# Designing a nanobody against Clostridium ferredoxin

The target is ferredoxin from Clostridium: MKSSIKVINLNNKKVISNIRSALANKNGIIACEIKATQGTIDVIYDEHYIKEEEILDTIENLGYSTI

Our starting nanobody, numbered sequentially along its chain, is: QVQLQESGGGSVQPGGSLTLSCAASGYIFEIIEMGWFRQAPGKENEGVAAISIGIGETTYADSVKGRFTISRDNAKDTVYLRMNSLKPEDTAIYYCASDEYDPSSDIYFFYWGQGTQVTVSS

Modelled complex:
């Protein structure tokens, strides 16, 4: 599965690093592309282990807004 | 497509040593960091060690400091995790990870490997 998620203020290196670390802690994440200038995150994941809702929750629990 | 190939996992007695390796291939842009995560049974993934490309700055989880050493082969995009003084609580699947960056598009690429099992038991 692939999801594209818009994140407010993504062009900050600390925000990118925190999101990368939080997604690395989740089972089922295969790859992640963080497009800092566009403010989007493309995530490739195994839907048998993780759903898009949990990915969104992971980002939001760090204190970042998703659209 | 970046591919990460882990090797060196296995079973060892407490106090023993293992060296894991991870080779990266298929990258288009520069790799900026490589490292290791682990997942013990019934636990969340834990970052273990990382090494930045360039000056070779290393970071370690507190639980492995002084026992584990991350290093890389400068001629190849291969990193090693030397694990000494292994304990039963080090038992986990160890995943390699790599970070790529394209400065022209300002895109970060993060990839995770399939993992290699490390078992420490008497």
């Amino acid at each position: 599965m692939k999801s594209s998620i818009k994140v407010i203020n993504l062009n900050n290196k600390k925000v990118i690093s925190n999101i990368r670390s939080a997604l690395a802690n989740k089972n089922g994440i295969i790859a992640c592309e963080i497009k800092a200038t566009q403010g989007t995150i493309d995530v490739i994941y195994d839907e048998h282990y993780i759903k898009e809702e949990e990915i969104l929750d992971t980002i939001e629990n760090l204190g970042y807004s998703t659209i | 497509q970046v591919q990460l190939q882990e090797s060196g996992g296995g079973s060892v007695q407490p106090g023993g040593s293992l060296t894991l390796s991870c080779a990266a291939s298929g990258y288009i842009f520069e790799i900026i960091e490589m490292g290791w995560f682990r997942q013990a049974p019934g636990k969340e993934n834990e970052g273990v060690a990382a090494i930045s490309i360039g000056i070779g700055e290393t970071t370690y989880a507190d639980s492995v400091k002084g026992r584990f050493t991350i290093s890389r082969d400068n001629a190849k995009d291969t990193v090693y995790l030397r694990m000494n003084s292994l304990k039963p609580e080090d038992t986990a699947i160890y995943y390699c990870a790599s970070d790529e960056y394209d400065p022209s598009s300002d895109i970060y690429f993060f990839y995770w490997g399939q993992g290699t099992q490390v078992t420490v038991s008497s």

Every structure and every effect on binding that follows is computed rather than measured.

1. Following F110E, the binder is predicted to bind the target far more weakly. In the parent, our best design so far, Phe110 sits in the CDR3 loop. It rests against the target's Ile16, Arg20, Cys32 and Ile34, and its backbone hydrogen-bonds to that of Cys32. With glutamate here, no reliable complex emerges. We can infer that this largely nonpolar patch is a poor home for a carboxylate, which prefers water. We keep the starting design.

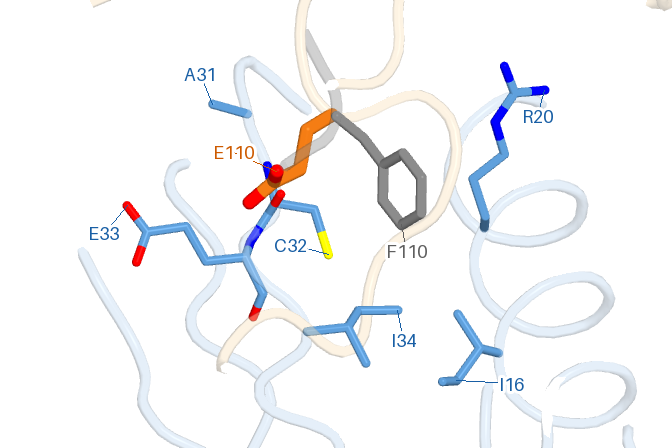
F110E is laid onto the parent's pose, with the old side chain gray, the new one orange, and target residues including Ile16, Arg20, Cys32 and Ile34 blue. Here and below, any dashes link polar atoms that lie close in one sampled model; the text counts only contacts that most of the models share.

2. For the binder carrying S105N+D106E+Y108R, predicted association with the target is strongly disfavored relative to the parent. In the parent's CDR3, Ser105 grazes target Thr37, Asp106 hydrogen-bonds to Thr37, and Tyr108 lies against target Ile16. The backbones of Asp106 and Tyr108 also pair with those of target Ala36 and Ile34, respectively. The variant cannot be placed with confidence. A charge beside Ile16 may be costly, but we cannot separate the three replacements.

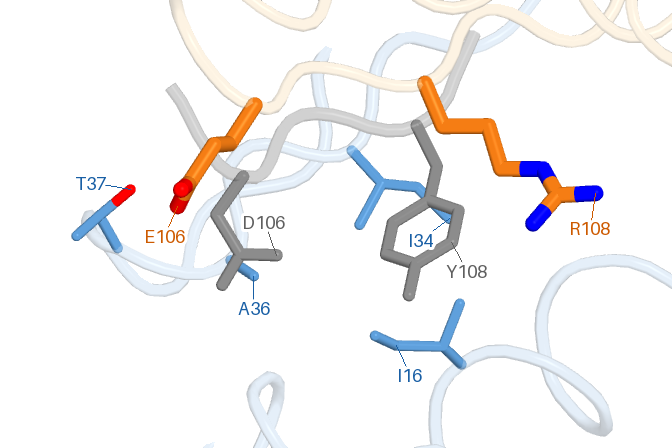
Y108R and D106E are shown with target Ile16, Ile34, Ala36 and Thr37.

3. Looking at Y108L+F110L+Y111F, the computed binding verdict is unfavorable. Leucines take over from the two rings that meet target Ile16, while binder Tyr111, which leans on target Ala31, loses its hydroxyl. The new contacts are uncertain. Since every incoming side chain is hydrophobic, the result suggests that this stretch of CDR3 needs more than greasiness, perhaps a particular size and shape.

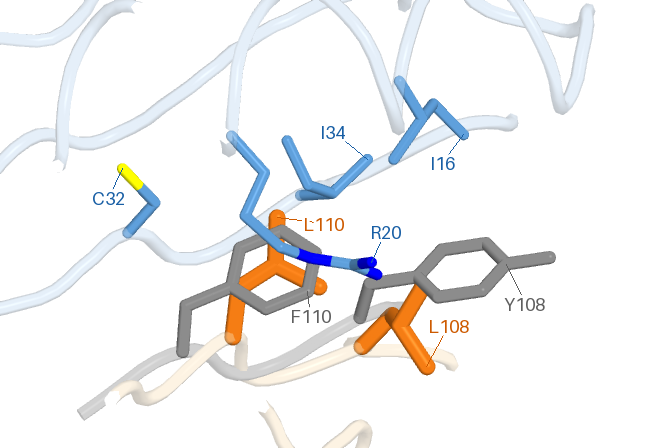
F110L and Y108L appear with target Ile16, Arg20, Cys32 and Ile34.

4. Following Y108S, the binder is expected to bind far more weakly. This single replacement isolates binder Tyr108, whose ring gives way to a very short polar side chain. Serine could in principle keep the backbone hydrogen bond to target Ile34, yet the variant has no dependable pose. The tyrosine side chain probably matters because it covers target Ile16, and it may also steady the loop.

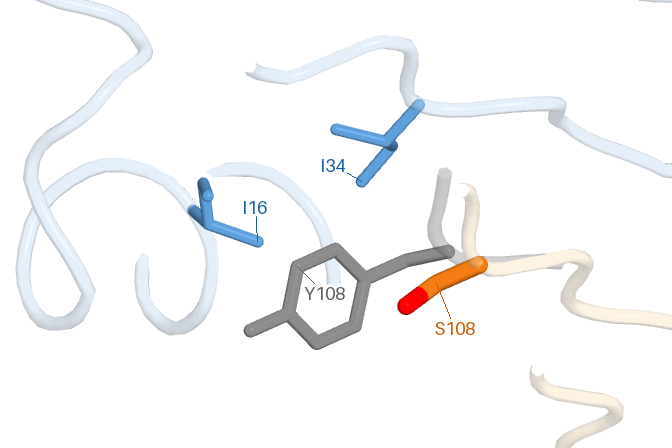
Y108S is shown with target Ile16 and Ile34.

5. For the binder carrying E33Q+S105A+F110Y, modelled association is disfavored relative to the parent. The binder's Glu33, in CDR1, forms a salt bridge with target Arg20 that neutral glutamine cannot reproduce. Alanine trims the side chain near target Thr37, and tyrosine adds a hydroxyl to the ring facing target Ile16 and Ile34. Either the lost charge or the added hydroxyl could hurt, and with no trustworthy structure the question stays open.

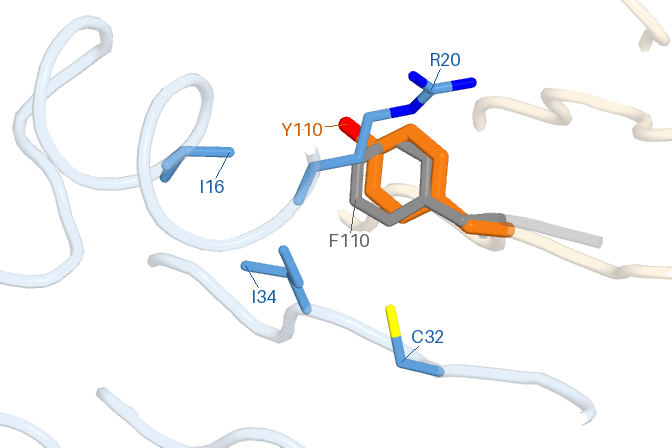
F110Y appears with target Ile16, Arg20, Cys32 and Ile34.

6. Looking at D99P+Y108R+F109W, the predicted verdict on binding is strongly unfavorable. In the parent's CDR3, Asp99 also forms a salt bridge with target Arg20, and proline removes that charge while restricting the backbone. Arginine again displaces the binder's Tyr108, and tryptophan enlarges the ring lying against the target's Glu33. The bound arrangement is unresolved, and any of these changes could contribute.

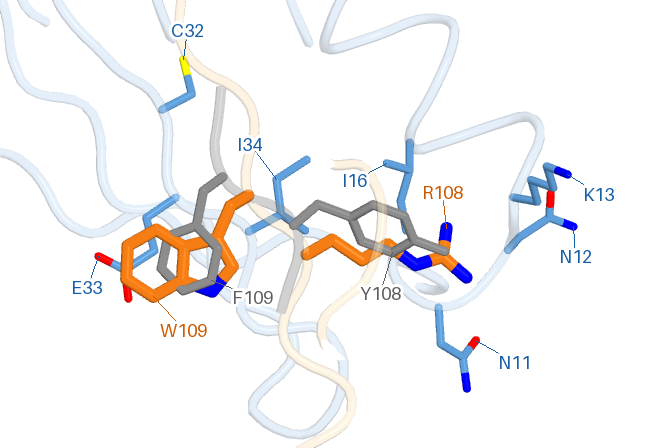
Y108R and F109W are shown with target residues including Lys13, Ile16, Glu33 and Ile34.

7. Following D106Q+Y108M+F110H, the binder is computed to bind far more weakly. Glutamine lengthens and neutralizes the side chain beside target Thr37. Flexible methionine replaces one ring on target Ile16, and the smaller, more polar histidine replaces the other. We have no credible pose to inspect, but poorer coverage of that nonpolar surface would fit the single replacements at binder positions 108 and 110.

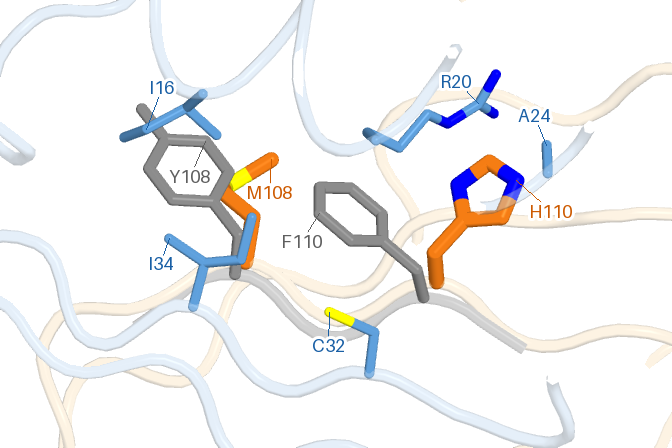
F110H and Y108M are laid onto the parent's pose beside target Ile16, Arg20, Ala24, Cys32 and Ile34.

8. For the binder carrying S105Y+Y108K+Y111I, association is predicted to be heavily disfavored relative to the parent. A bulky ring replaces the serine that brushes target Thr37, lysine replaces the tyrosine on target Ile16, and isoleucine replaces the one on target Ala31. Where they settle is unclear. Losing binder Tyr108 is a reasonable suspect, given Y108S, although this variant does not isolate it.

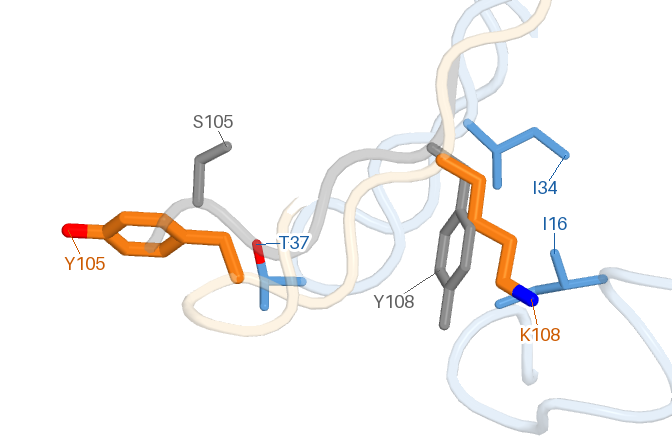
Y108K and S105Y appear with target Ile16, Ile34 and Thr37.

9. Looking at S105L+D106Y+Y111I, the modelled binding verdict is unfavorable. The binder keeps Tyr108 and Phe110, yet it still lacks a well-defined pose, so those rings alone appear insufficient. Larger side chains replace two small polar ones near target Ala36 and Thr37, and a branched one replaces the ring on target Ala31. Crowding or a change in loop shape could be responsible. The starting design remains our parent.

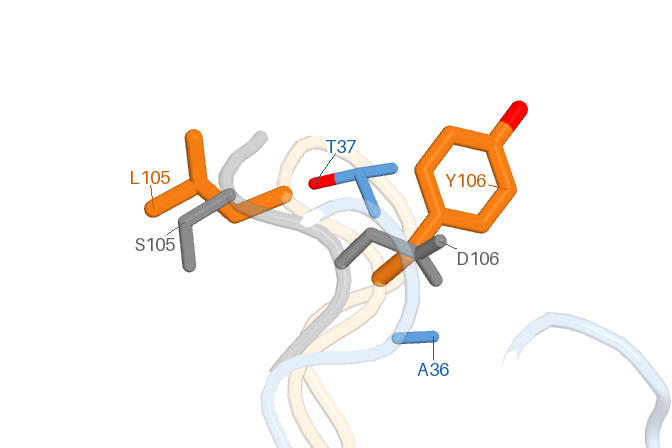
D106Y and S105L are shown with target Ala36 and Thr37.

10. Following G54K+S105R+F109R, the binder is predicted to bind more strongly. Binder Phe109 simply lies against the target's Glu33, whereas Arg109 keeps that packing and adds a salt bridge. Arginine suits such a spot because it offers a long stem and a positive tip. Binder Ile107 now reaches the same glutamate, although binder Asp106 loses its hydrogen bond to target Thr37. Lys54, in CDR2, has no lasting target contact, like the glycine before it, and Arg105 only skims Thr37, as serine does. The salt bridge is the most visible explanation, but the gain belongs to the three replacements together. This variant becomes the parent.

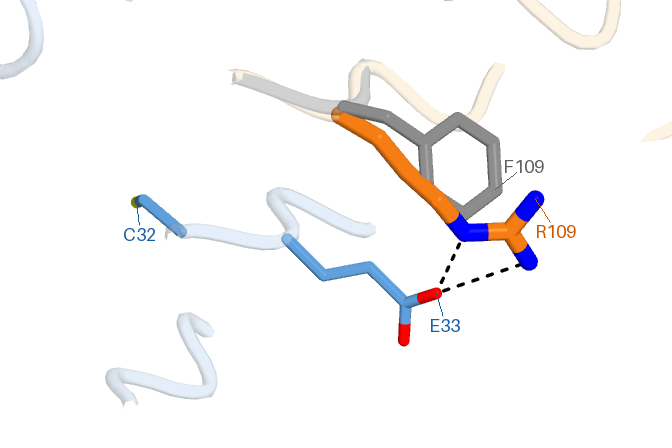
F109R appears with target Cys32 and Glu33.

11. For the binder carrying D99L+R105F+F110W, computed association is strongly disfavored relative to the new parent. Leucine cannot keep binder Asp99's salt bridge to target Arg20, and phenylalanine removes a charge near target Thr37. Tryptophan may be too large for the space that binder Phe110 fills. No convincing complex is available to distinguish these possibilities, and we carry none of the replacements forward.

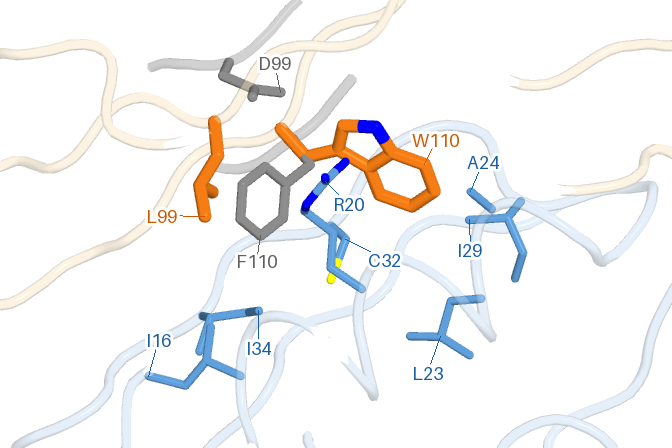
F110W and D99L are shown with target residues including Ile16, Arg20, Leu23, Cys32 and Ile34.

12. Looking at E57S+R109F+F110L, the predicted binding verdict is unfavorable. This time we can compare contacts directly. Binder Leu110 keeps the backbone hydrogen bond to target Cys32 and still touches Cys32 and Arg20, but it no longer reaches target Ile16 or Ile34. Returning to Phe109 preserves packing against target Glu33 while giving up the salt bridge, and binder Ile107 loses touch with that glutamate. Position 57, in CDR2, has no persistent target contact either way. Both reduced packing and the lost charge pair plausibly contribute.

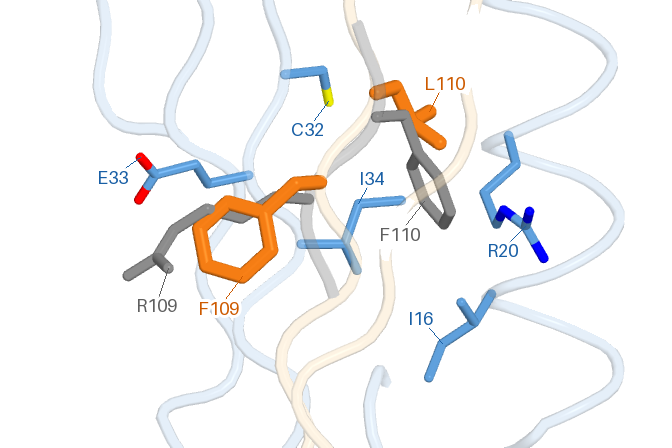
F110L and R109F appear with target Ile16, Arg20, Cys32, Glu33 and Ile34.

13. Following Y108H, the binder is expected to hold the target far more weakly. Histidine retains an aromatic ring where binder Tyr108 meets target Ile16 and pairs with the Ile34 backbone, but the variant cannot be positioned reliably. Taken with Y108S, this suggests that a smaller, more polar side chain cannot stand in for tyrosine's broad face, even if it is a ring.

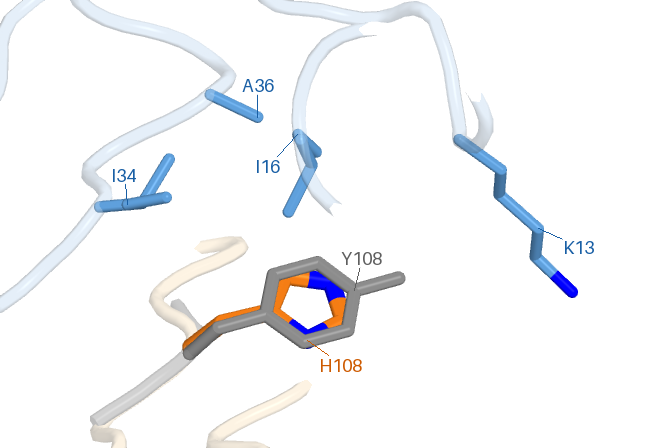
Y108H is shown with target Lys13, Ile16, Ile34 and Ala36.

14. For the binder carrying I107N+Y108K+F110Q, modelled association is heavily disfavored relative to the parent. The parent's Ile107 nestles against target Glu33 and Lys35, while its Tyr108 and Phe110 share target Ile16. All three become polar or charged, and the resulting contacts are unknown. The likely cost is the loss of much of CDR3's nonpolar surface, though we cannot apportion it.

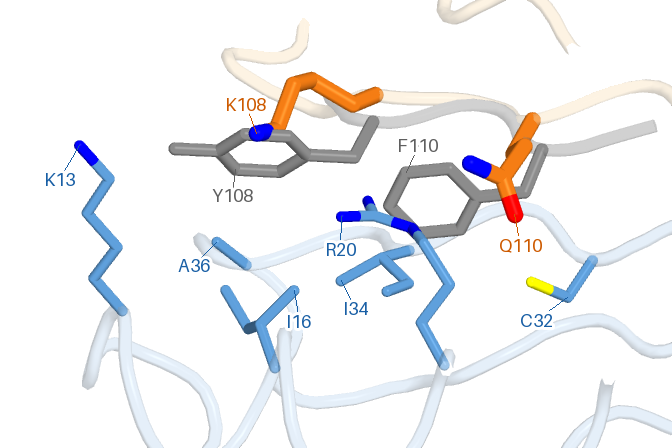
F110Q and Y108K appear with target residues including Ile16, Arg20, Cys32 and Ile34.

15. Looking at D106N, the computed binding verdict is favorable. In the parent, Asp106 pairs with the backbone of target Ala36 and rests against Thr37. Asn106 keeps the backbone bond and makes hydrogen bonds to target Asn11 and Thr37. Asparagine is almost the same size as aspartate, but its neutral amide can donate hydrogen bonds as well as accept them, which probably suits these polar loop residues. Here one replacement earns the credit, and the variant becomes our parent.

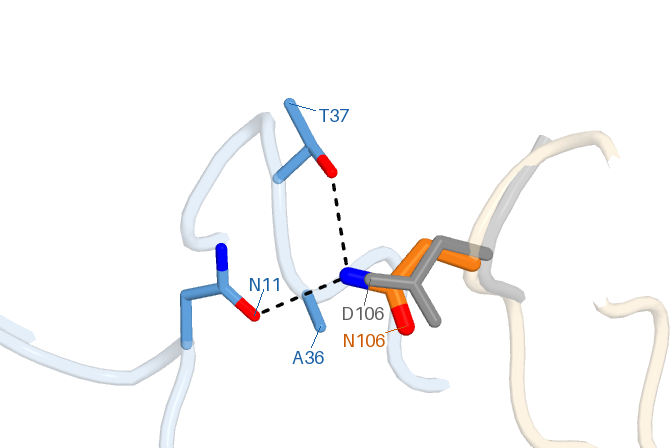
D106N is shown with target Asn11, Ala36 and Thr37.

16. Following I107L+Y108F+Y111H, the binder is predicted to bind far more weakly. Leucine shifts the branch point of the side chain on target Glu33 and Lys35, phenylalanine removes the hydroxyl from the ring on target Ile16, and histidine puts a smaller ring by target Ala31. These changes look conservative, yet they leave no clear binding arrangement. The parent's contacts do not explain so large a loss, and we cannot pin it on the missing hydroxyl.

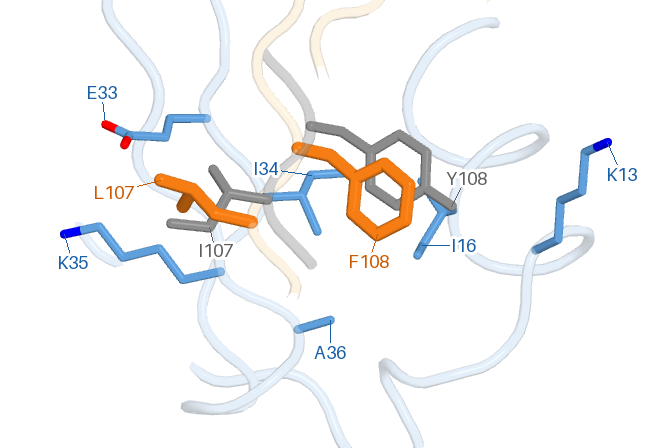
Y108F and I107L appear with target residues including Ile16, Glu33, Ile34 and Lys35.

17. For the binder carrying F29I+S52L+Y111A, predicted association is favored over the parent. Binder positions 29, in CDR1, and 52, in CDR2, make no sustained target contact before or after. Where Tyr111 presses on target Ala31, Ala111 only brushes Ile30 and Ala31. Elsewhere, binder Gln1 gains packing on target Ile44, and binder Asp99 on target Arg20. In the framework, Asn45 trades packing on target Asn25 for a hydrogen bond, and Phe37 loses contact with target Ala24. The smaller side chain may let the binder settle differently, but the contacts single out no cause. We keep all three replacements.

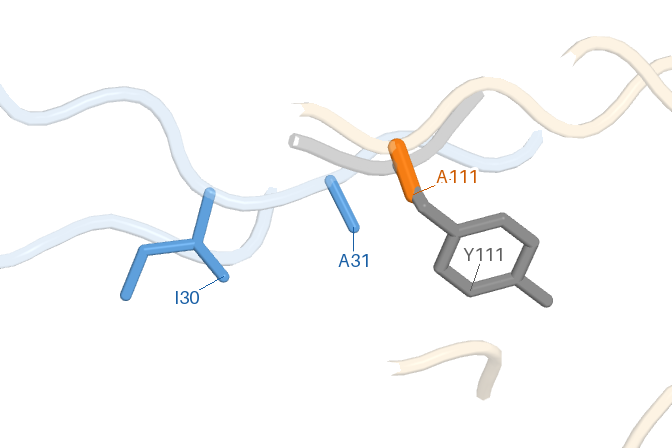
Y111A is shown with target Ile30 and Ala31.

That variant is our best overall. It carries F29I+S52L+G54K+S105R+D106N+F109R+Y111A, has a confidently modelled interface, and is predicted to bind far better than the starting design.

Its sequence is: QVQLQESGGGSVQPGGSLTLSCAASGYIIEIIEMGWFRQAPGKENEGVAAILIKIGETTYADSVKGRFTISRDNAKDTVYLRMNSLKPEDTAIYYCASDEYDPSRNIYRFAWGQGTQVTVSS

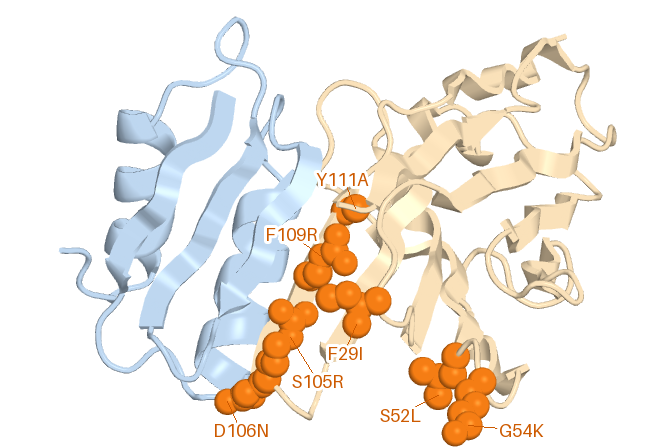
The whole final complex shows the target in pale blue, the binder in pale orange, and the side chains that differ from the start as orange spheres.

So what does this target want from a binder? The predictions favor a CDR3 that runs alongside the target's strand and into the adjoining loop. The backbones of binder Asn106, Tyr108, Phe110 and framework Trp112 pair with target Ala36, Ile34, Cys32 and Ile30, respectively. Large aromatic side chains cover the nonpolar surface: Tyr108 on target Ile16 and Ala36, Phe110 among target Ile16, Arg20, Cys32 and Ile34, and Trp112, which is never varied, on target Ala24, Ile29, Ala31 and Cys32.

Around that core, the predictions favor matched polar partners. The clearest case is asparagine at binder position 106, facing target Asn11 and Thr37. Arg109 opposite target Glu33, Asp99 opposite target Arg20, and Ile107 along target Glu33 and Lys35 also fit, although their support comes from combined replacements. In the framework, Asn45 adds hydrogen bonds to target Ala24 and Asn25. Binder position 111 can be small, at least alongside F29I+S52L.

Above all, the predictions argue against shrinking Tyr108 to a polar side chain or putting an acid in place of Phe110. Every variant that alters either residue fares worse, even when the substitute is hydrophobic or aromatic. More tentatively, they also favor keeping an acidic partner for target Arg20 and avoiding extra bulk at binder position 106.